# Reading the interface of a helical minibinder

The target is a tetratricopeptide repeat protein from Ancylomarina, or possibly one domain of it, and the binder is a 66-residue minibinder. All structures and effects described here are computed predictions, plausible but untested by experiment.

Target sequence: MIQNKDYILKLIEAAGKAITKMIGFKEKGEYTQALDSLNECYTEHFDSIHIETESNAIKLDLYGNLLKEEAEINLKLGHHDKARNLFQKALETLTKAETQSKTFDLKRNVLIQEIRLALKNNLE

Starting design: QSEEEELKKLSKEERDRVFEEEQERLYQKAEAIAKASGQSFEESVPARLLFIAGSFEIEKERVKLQ

Folding the sequences together gives this model.
Amino acid sequence: MIQNKDYILKLIEAAGKAITKMIGFKEKGEYTQALDSLNECYTEHFDSIHIETESNAIKLDLYGNLLKEEAEINLKLGHHDKARNLFQKALETLTKAETQSKTFDLKRNVLIQEIRLALKNNLE
Amino acid sequence: QSEEEELKKLSKEERDRVFEEEQERLYQKAEAIAKASGQSFEESVPARLLFIAGSFEIEKERVKLQ
Repeated sequence: MIQNKDYILKLIEAAGKAITKMIGFKEKGEYTQALDSLNECYTEHFDSIHIETESNAIKLDLYGNLLKEEAEINLKLGHHDKARNLFQKALETLTKAETQSKTFDLKRNVLIQEIRLALKNNLE
Repeated sequence: QSEEEELKKLSKEERDRVFEEEQERLYQKAEAIAKASGQSFEESVPARLLFIAGSFEIEKERVKLQ
């Protein structure tokens, strides 16, 4: 119980810091460093995640957010097949979070809308 | 202190509404920041950073009260 709450709080903090750092690098055109910021978070906190069995909507939301950001960077790098796969995985992850969610939907819906637009605009 | 004590007295559904409203106000504030620079939310780095940082803080507060 207490372990679960502390764990989730650490995930939220780590994901928030990773995404903030990633945005800074991405805006400077430093895409390798942006990806490194995300990969550090994946390695430390999400290395064993299985979307099919994950029941925590917050963890799913965090993971989907990271995948969407990784996809956008790969799109900027011209890696369209990888970006498509990552966007699709992010969408699946966030949709599962929506189904399981007992929390606020606005942030998730902003992410879902961004993913759908990116898929439509870049992968048709 | 007193805000946290008031939130603890609410039902889960009532707390969820409070946090959903807080999230909406954060989004509107971020959009206003972007608009002040003649930008959309997606174009404005300051707006996106505010929304991201604020959204993660809201989620942490929500988790702490569960």

The binder's third helix supplies most of the interface. Its Phe56 rests among target Ile12, Ala15, Gly16, Ile19 and Leu62, a largely nonpolar patch. One turn along, Lys60 lies against target Leu9 and Ile12 and forms a salt bridge with Glu13, while binder Val63 covers target Ile8 and Leu9. At the helix's other end, Arg48 sits near the like charge of target Lys26. The binder's second helix leans on target Phe104 and Leu106.

Each trial makes mutations in the running best, which is initially this design.

## The end of helix 3 and the flanking helix

Problem: What does Val63Met + Lys64Arg do?

Solution: The predicted effect is strongly negative. Binder Val63 and Lys64 both touch target Leu9, but the variant cannot be placed reliably. Longer side chains may fit poorly here, though the two mutations cannot be separated.

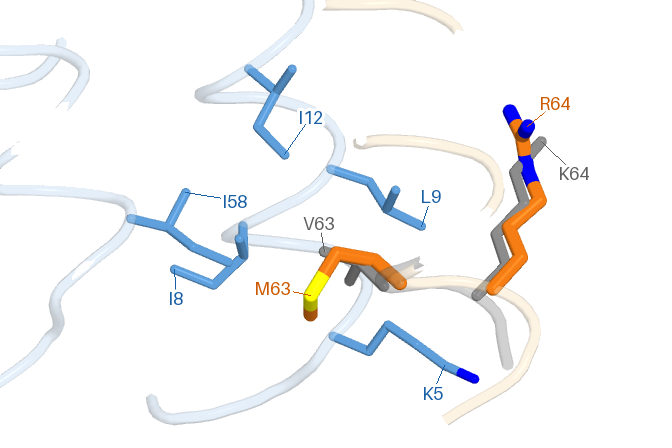
Val63Met + Lys64Arg near target Lys5, Ile8 and Leu9, with old side chains gray, new ones orange and target residues blue. In every panel, a dashed line is a polar contact in that particular model; the text follows the consensus of the predictions, so the two can differ.

Problem: How does Gln23Ile + Val63Asp fare?

Solution: It is expected to be a much weaker binder. Gln23 of the binder normally meets target Leu106; no dependable arrangement emerges for the variant. Aspartate would bring a charge against target Ile8 and Leu9, plausibly losing water without gaining a partner.

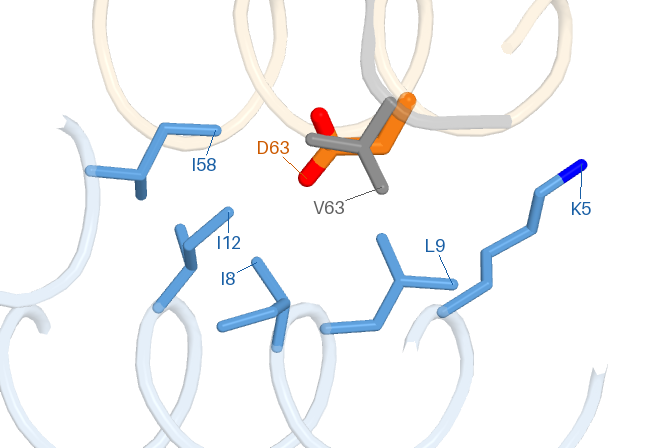
Val63Asp, overlaid on the earlier pose, beside target Ile8 and Leu9.

Problem: What follows from Asp16Thr + Glu20Pro in helix 2?

Solution: The predicted effect is negative. Binder position 16 has no lasting contact either way, and Pro20 gives up the glutamate's contact with target Phe104. Proline may also strain the helix, although binder Gln23 gains a hydrogen bond to the backbone of target Leu106.

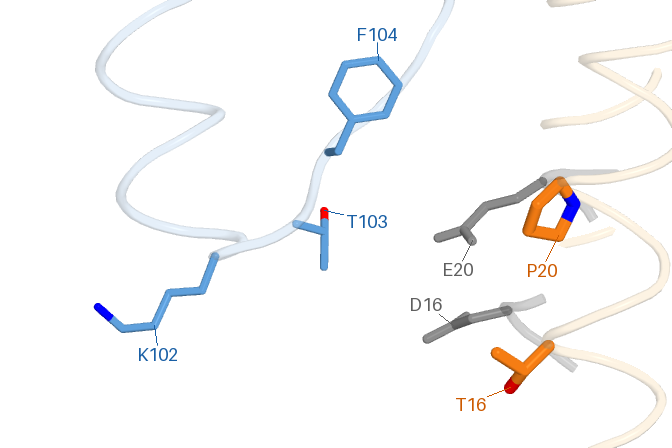
Asp16Thr + Glu20Pro with target Lys102, Thr103 and Phe104.

Problem: What about Lys12Gln + Val63Met?

Solution: A much weaker binder is expected. Binder position 12 stays off the target, while Met63 keeps the valine's partners and adds target Lys5. Elsewhere, contacts come and go, with binder Glu59 leaving target Ile58. These changes do not clearly explain the drop, but methionine has now appeared in two poor variants.

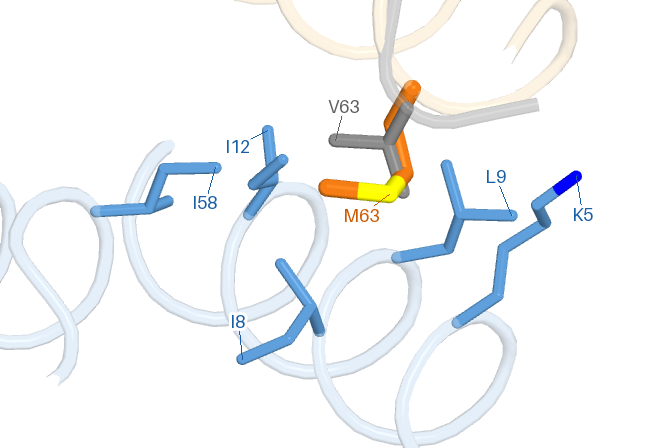
Val63Met among target Lys5, Ile8, Leu9 and Ile58.

## The central face of helix 3

Problem: Where does Glu59Arg + Lys60Ala lead?

Solution: Its predicted effect is sharply negative. Binder Arg59 retains contact with target Ile12 and Ile58 and adds salt bridges to Asp61 and Asp105. Binder Ala60, however, only grazes target Leu9 and Ile12 and cannot pair with Glu13. Losing the lysine may outweigh the new bridges.

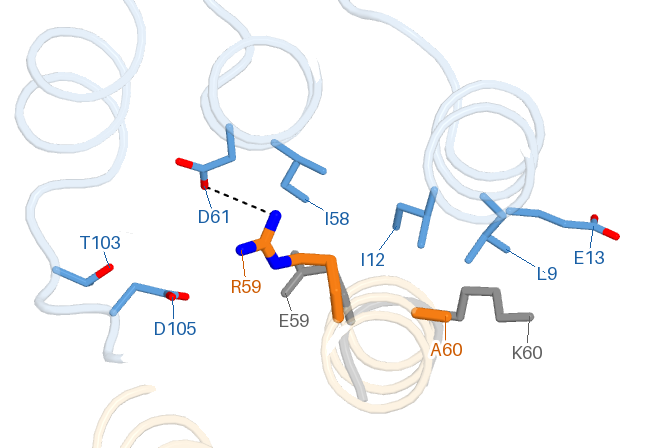
Glu59Arg + Lys60Ala with target Ile12, Glu13, Asp61 and Asp105.

Problem: What do two aromatic rings, Glu59Trp + Val63Tyr, bring?

Solution: The variant is expected to be a far weaker binder. The original side chains lie against target Ile12 and Ile58, and Ile8 and Leu9, respectively. With the rings, the binder's placement becomes uncertain, perhaps because they are too bulky even for a nonpolar surface.

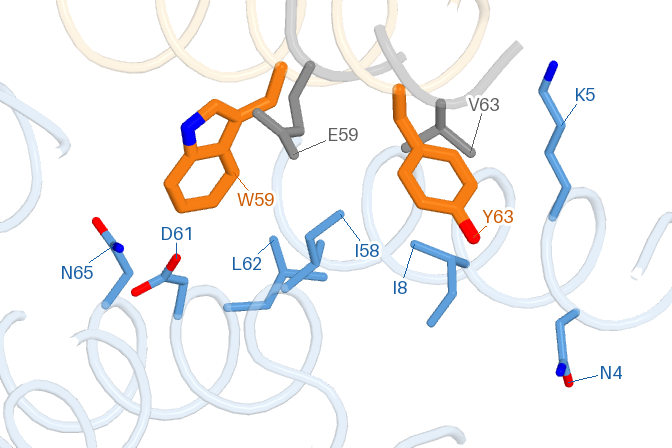
Glu59Trp + Val63Tyr near target Lys5, Ile8, Ile58 and Leu62.

Problem: How does Phe41Lys + Phe56Leu compare?

Solution: The predicted effect is roughly neutral, and the running best stays. Binder Leu56 keeps only target Ile12 from the ring's patch. Meanwhile, binder Lys41 turns a faint contact with target Glu114 into a salt bridge, and binder Arg48 pairs with target Glu69. Gains and losses may cancel.

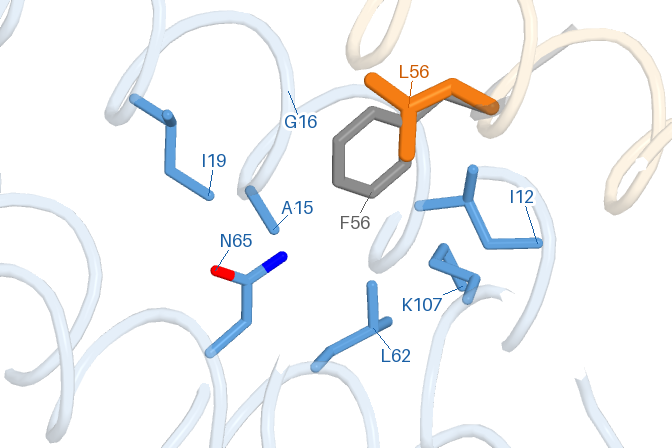
Phe56Leu amid target Ile12, Ala15, Gly16, Ile19 and Leu62.

Problem: And Asp16Leu + Phe56Leu?

Solution: This is expected to be a weaker binder. Its Leu16, replacing an aspartate with no stable partner, merely brushes target Thr103, and its Leu56 reaches only target Ile12 and Gly16. The smaller side chain probably underfills the patch, this time without compensating salt bridges.

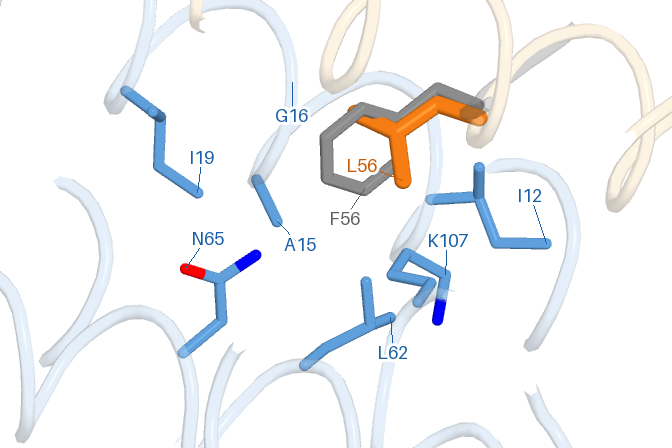
Phe56Leu facing target Ile12, Gly16 and Ile19.

## The early turns of helix 3

Problem: What happens with Asp16Glu + Arg48Tyr?

Solution: The predicted effect is positive, and both mutations enter the running best. Binder position 16 still lacks a regular partner. Where the arginine sat near target Lys26, the tyrosine rests against target Ile23 and Glu69 and hydrogen-bonds to Lys68 and Glu69. Trading repulsion for a ring with a polar tip is the likely benefit. Elsewhere, binder Phe51 gains target Val110, while binder Ile52 loosens from target Ile19.

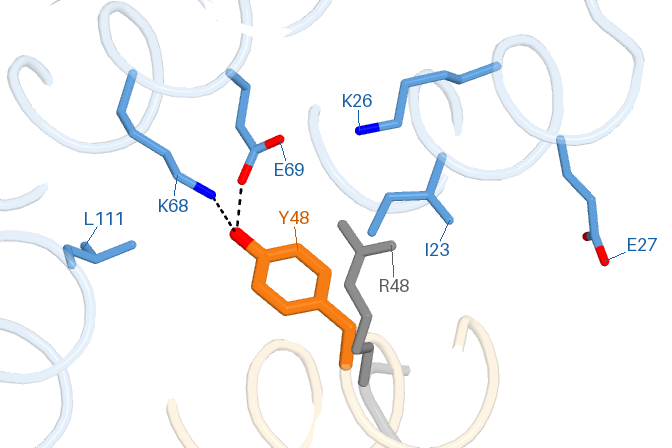
Arg48Tyr with target Ile23, Lys26, Lys68 and Glu69.

Problem: What comes of Lys12Pro + Ile52Met?

Solution: It is expected to be a stronger binder and becomes the running best. Binder position 12 remains out of contact. The isoleucine only skimmed target Ile19 and Lys107, whereas methionine settles against both, suggesting that its longer, flexible chain spans a gap. A contribution from the proline cannot be excluded.

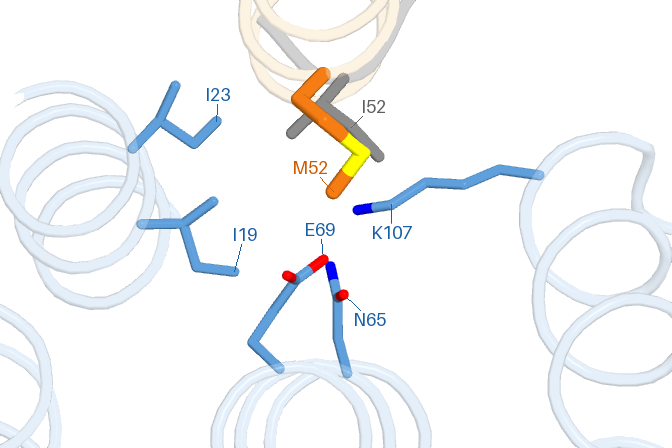
Ile52Met beside target Ile19 and Lys107.

## Along helix 3 and its preceding loop

Problem: How does the running best respond to Val45Ala + Glu59Gln?

Solution: The predicted effect is strongly negative. Binder Val45 had touched target Glu27, and binder Glu59 had met target Ile12 near the like charge of Asp105. Removing that repulsion sounds helpful, but the variant has no trustworthy placement, leaving the cause unresolved.

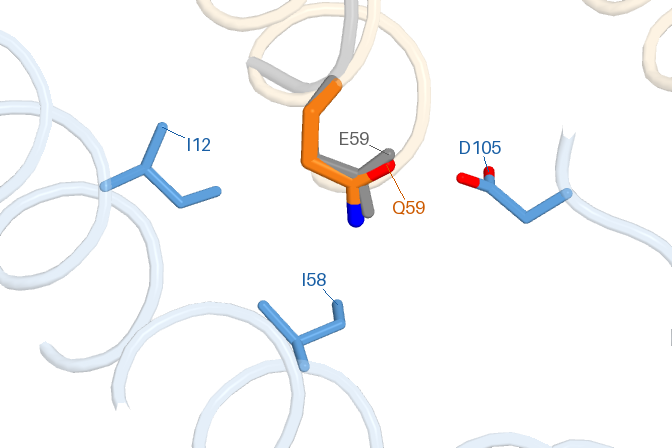
Glu59Gln, superimposed on the earlier pose, with target Ile12, Ile58 and Asp105.

Problem: What does Glu59Gln + Lys60Ala yield?

Solution: A far weaker binder is expected. Its Gln59 keeps target Ile12 and adds Ile58, but its Ala60 loses target Leu9 and the bridge to Glu13. Binder Tyr48 also drops its hydrogen bond to target Lys68. The missing lysine is again a likely cause.

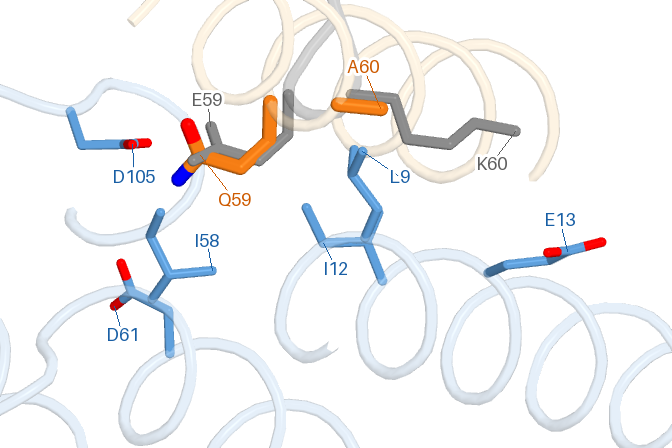
Glu59Gln + Lys60Ala near target Leu9, Ile12, Glu13 and Ile58.

Problem: What is the effect of Leu49Glu + Lys60Ala?

Solution: It is predicted to be markedly negative. The binder shifts, and neither new residue holds a contact, where leucine had met target Thr20 and lysine had bridged to Glu13. Binder Phe56 also loses target Ile12, so the disturbance extends beyond the mutated positions.

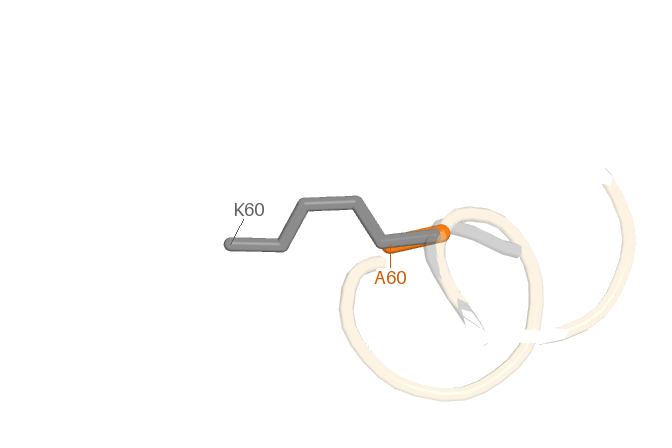
Lys60Ala, with the old binder laid onto the new pose and no target residue near enough to draw.

Problem: Where does Arg15Gln + Lys60Ala leave the design?

Solution: It is expected to be a much weaker binder. No convincing complex emerges. Because binder Arg15 had no persistent target contact, suspicion falls mainly on removing the lysine's packing and charge.

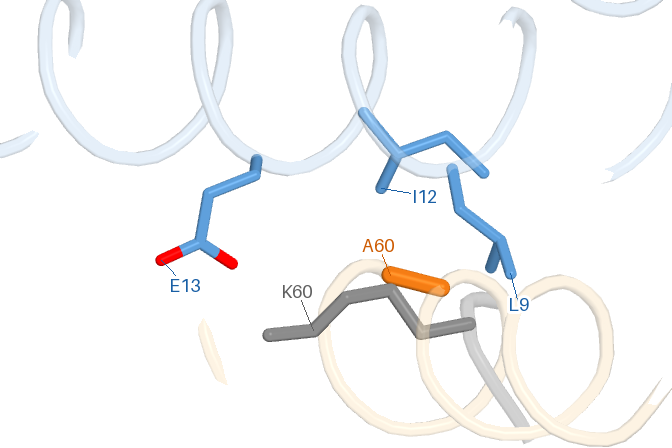
Lys60Ala, placed on the earlier pose, by target Leu9, Ile12 and Glu13.

Problem: What about two neutral amides, Glu42Asn + Lys60Gln?

Solution: Their predicted effect is strongly negative. Binder Glu42 had touched target Glu114 despite their like charges, and the variant's contacts are too uncertain to read. Glutamine offers more length than alanine, but still cannot form a salt bridge with target Glu13.

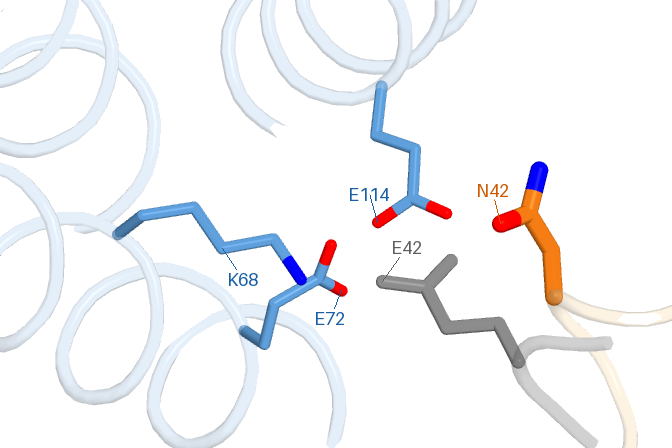
Glu42Asn, overlaid on the earlier pose, with target Lys68, Glu72 and Glu114.

Problem: How does Glu24Asp + Phe41Met turn out?

Solution: A much weaker binder is expected. In the running best, Glu24 only brushes target Leu106, and binder Phe41 skims target Val110 and Glu114. Such light contacts do not explain why the variant finds no reliable position.

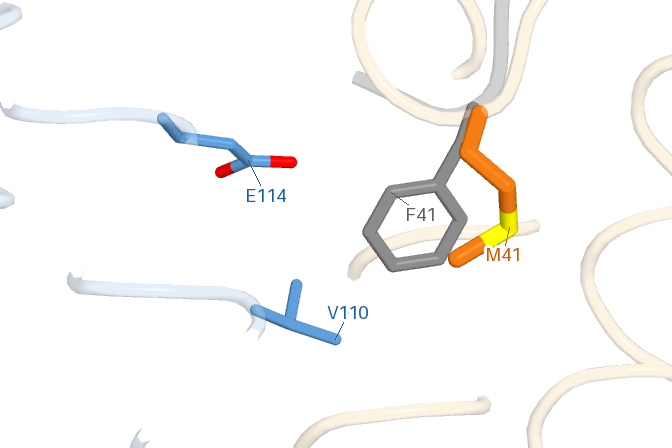
Phe41Met, set on the earlier pose, near target Val110 and Glu114.

## The aromatic positions and their neighbors

Problem: What results from Phe56Met + Lys60Phe?

Solution: The predicted effect is heavily negative. The binder can no longer be placed with confidence. It gives up both the ring over target Gly16 and the charge beside target Glu13, and a ring one turn along apparently cannot compensate.

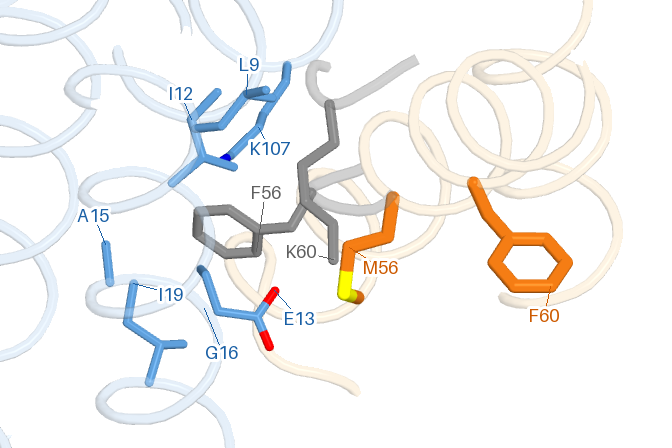
Phe56Met + Lys60Phe, superimposed on the earlier pose, with target Ile12, Glu13 and Gly16.

Problem: What does Tyr48Trp + Lys60Leu produce?

Solution: This variant is expected to be a far weaker binder. Its placement is doubtful, so only chemistry offers clues: tryptophan lacks the hydroxyl of the tyrosine that bonded to target Lys68 and Glu69, and leucine offers target Glu13 no charge.

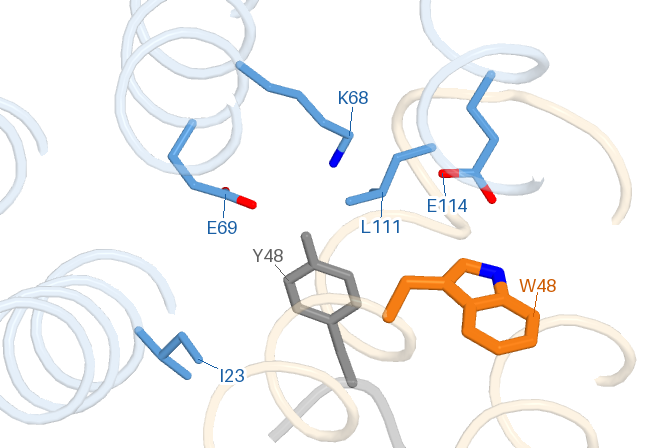
Tyr48Trp among target Ile23, Lys68 and Glu69.

Problem: How does Leu49Asp + Phe56Met fare?

Solution: The predicted effect is strongly negative. Binder position 49 trades target Thr20 for Ile23, setting a charge against a nonpolar side chain. Binder Met56 retains only target Ala15 and Gly16, and binder Tyr48 loses its packing against target Ile23 and Glu69. Either mutation could contribute.

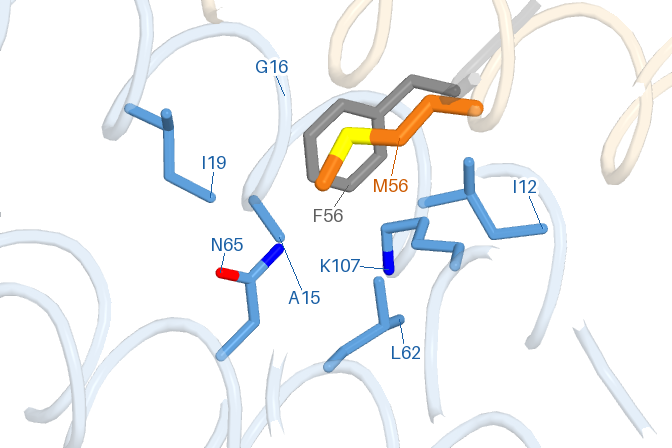
Phe56Met with target Ile12, Ala15, Gly16, Ile19 and Leu62.

## The whole interface

The best design carries Lys12Pro + Asp16Glu + Arg48Tyr + Ile52Met. It is expected to be a much stronger binder than the start, and its interface is confidently predicted.

Final design: QSEEEELKKLSPEERERVFEEEQERLYQKAEAIAKASGQSFEESVPAYLLFMAGSFEIEKERVKLQ

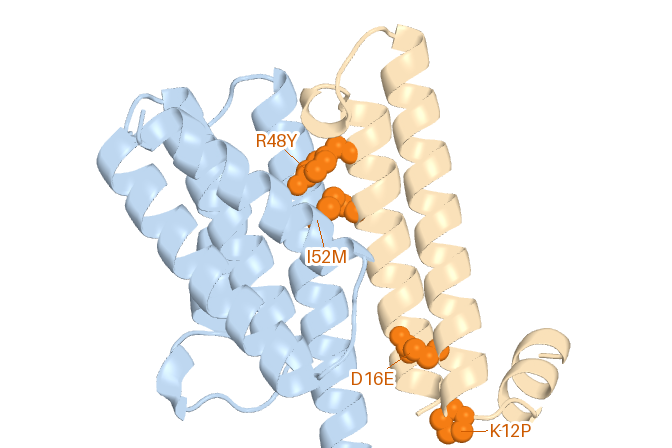
The final complex, with the target pale blue, the binder pale orange and side chains that differ from the start as orange spheres.

The predictions favor a helix that covers the target's nonpolar stripe of Ile8, Leu9, Ile12, Ile19 and Ile23 while pairing with polar groups alongside. On the binder, that means tyrosine at 48 for packing and hydrogen bonds, flexible methionine at 52, a broad phenylalanine ring at 56, lysine at 60 to reach target Glu13, and compact valine at 63. Binder Gln23 and Tyr27 add support at target Leu106.

They disfavor replacing the binder's Lys60 with an uncharged residue, putting bulk or an acid at 63, an acid at 49 or proline at 20. Giving up the ring at 56 at best breaks even, and no variant that changes Glu59 fares well. Because the mutations come in pairs, these preferences remain inferences, with the most consistent support for keeping Lys60 and Val63.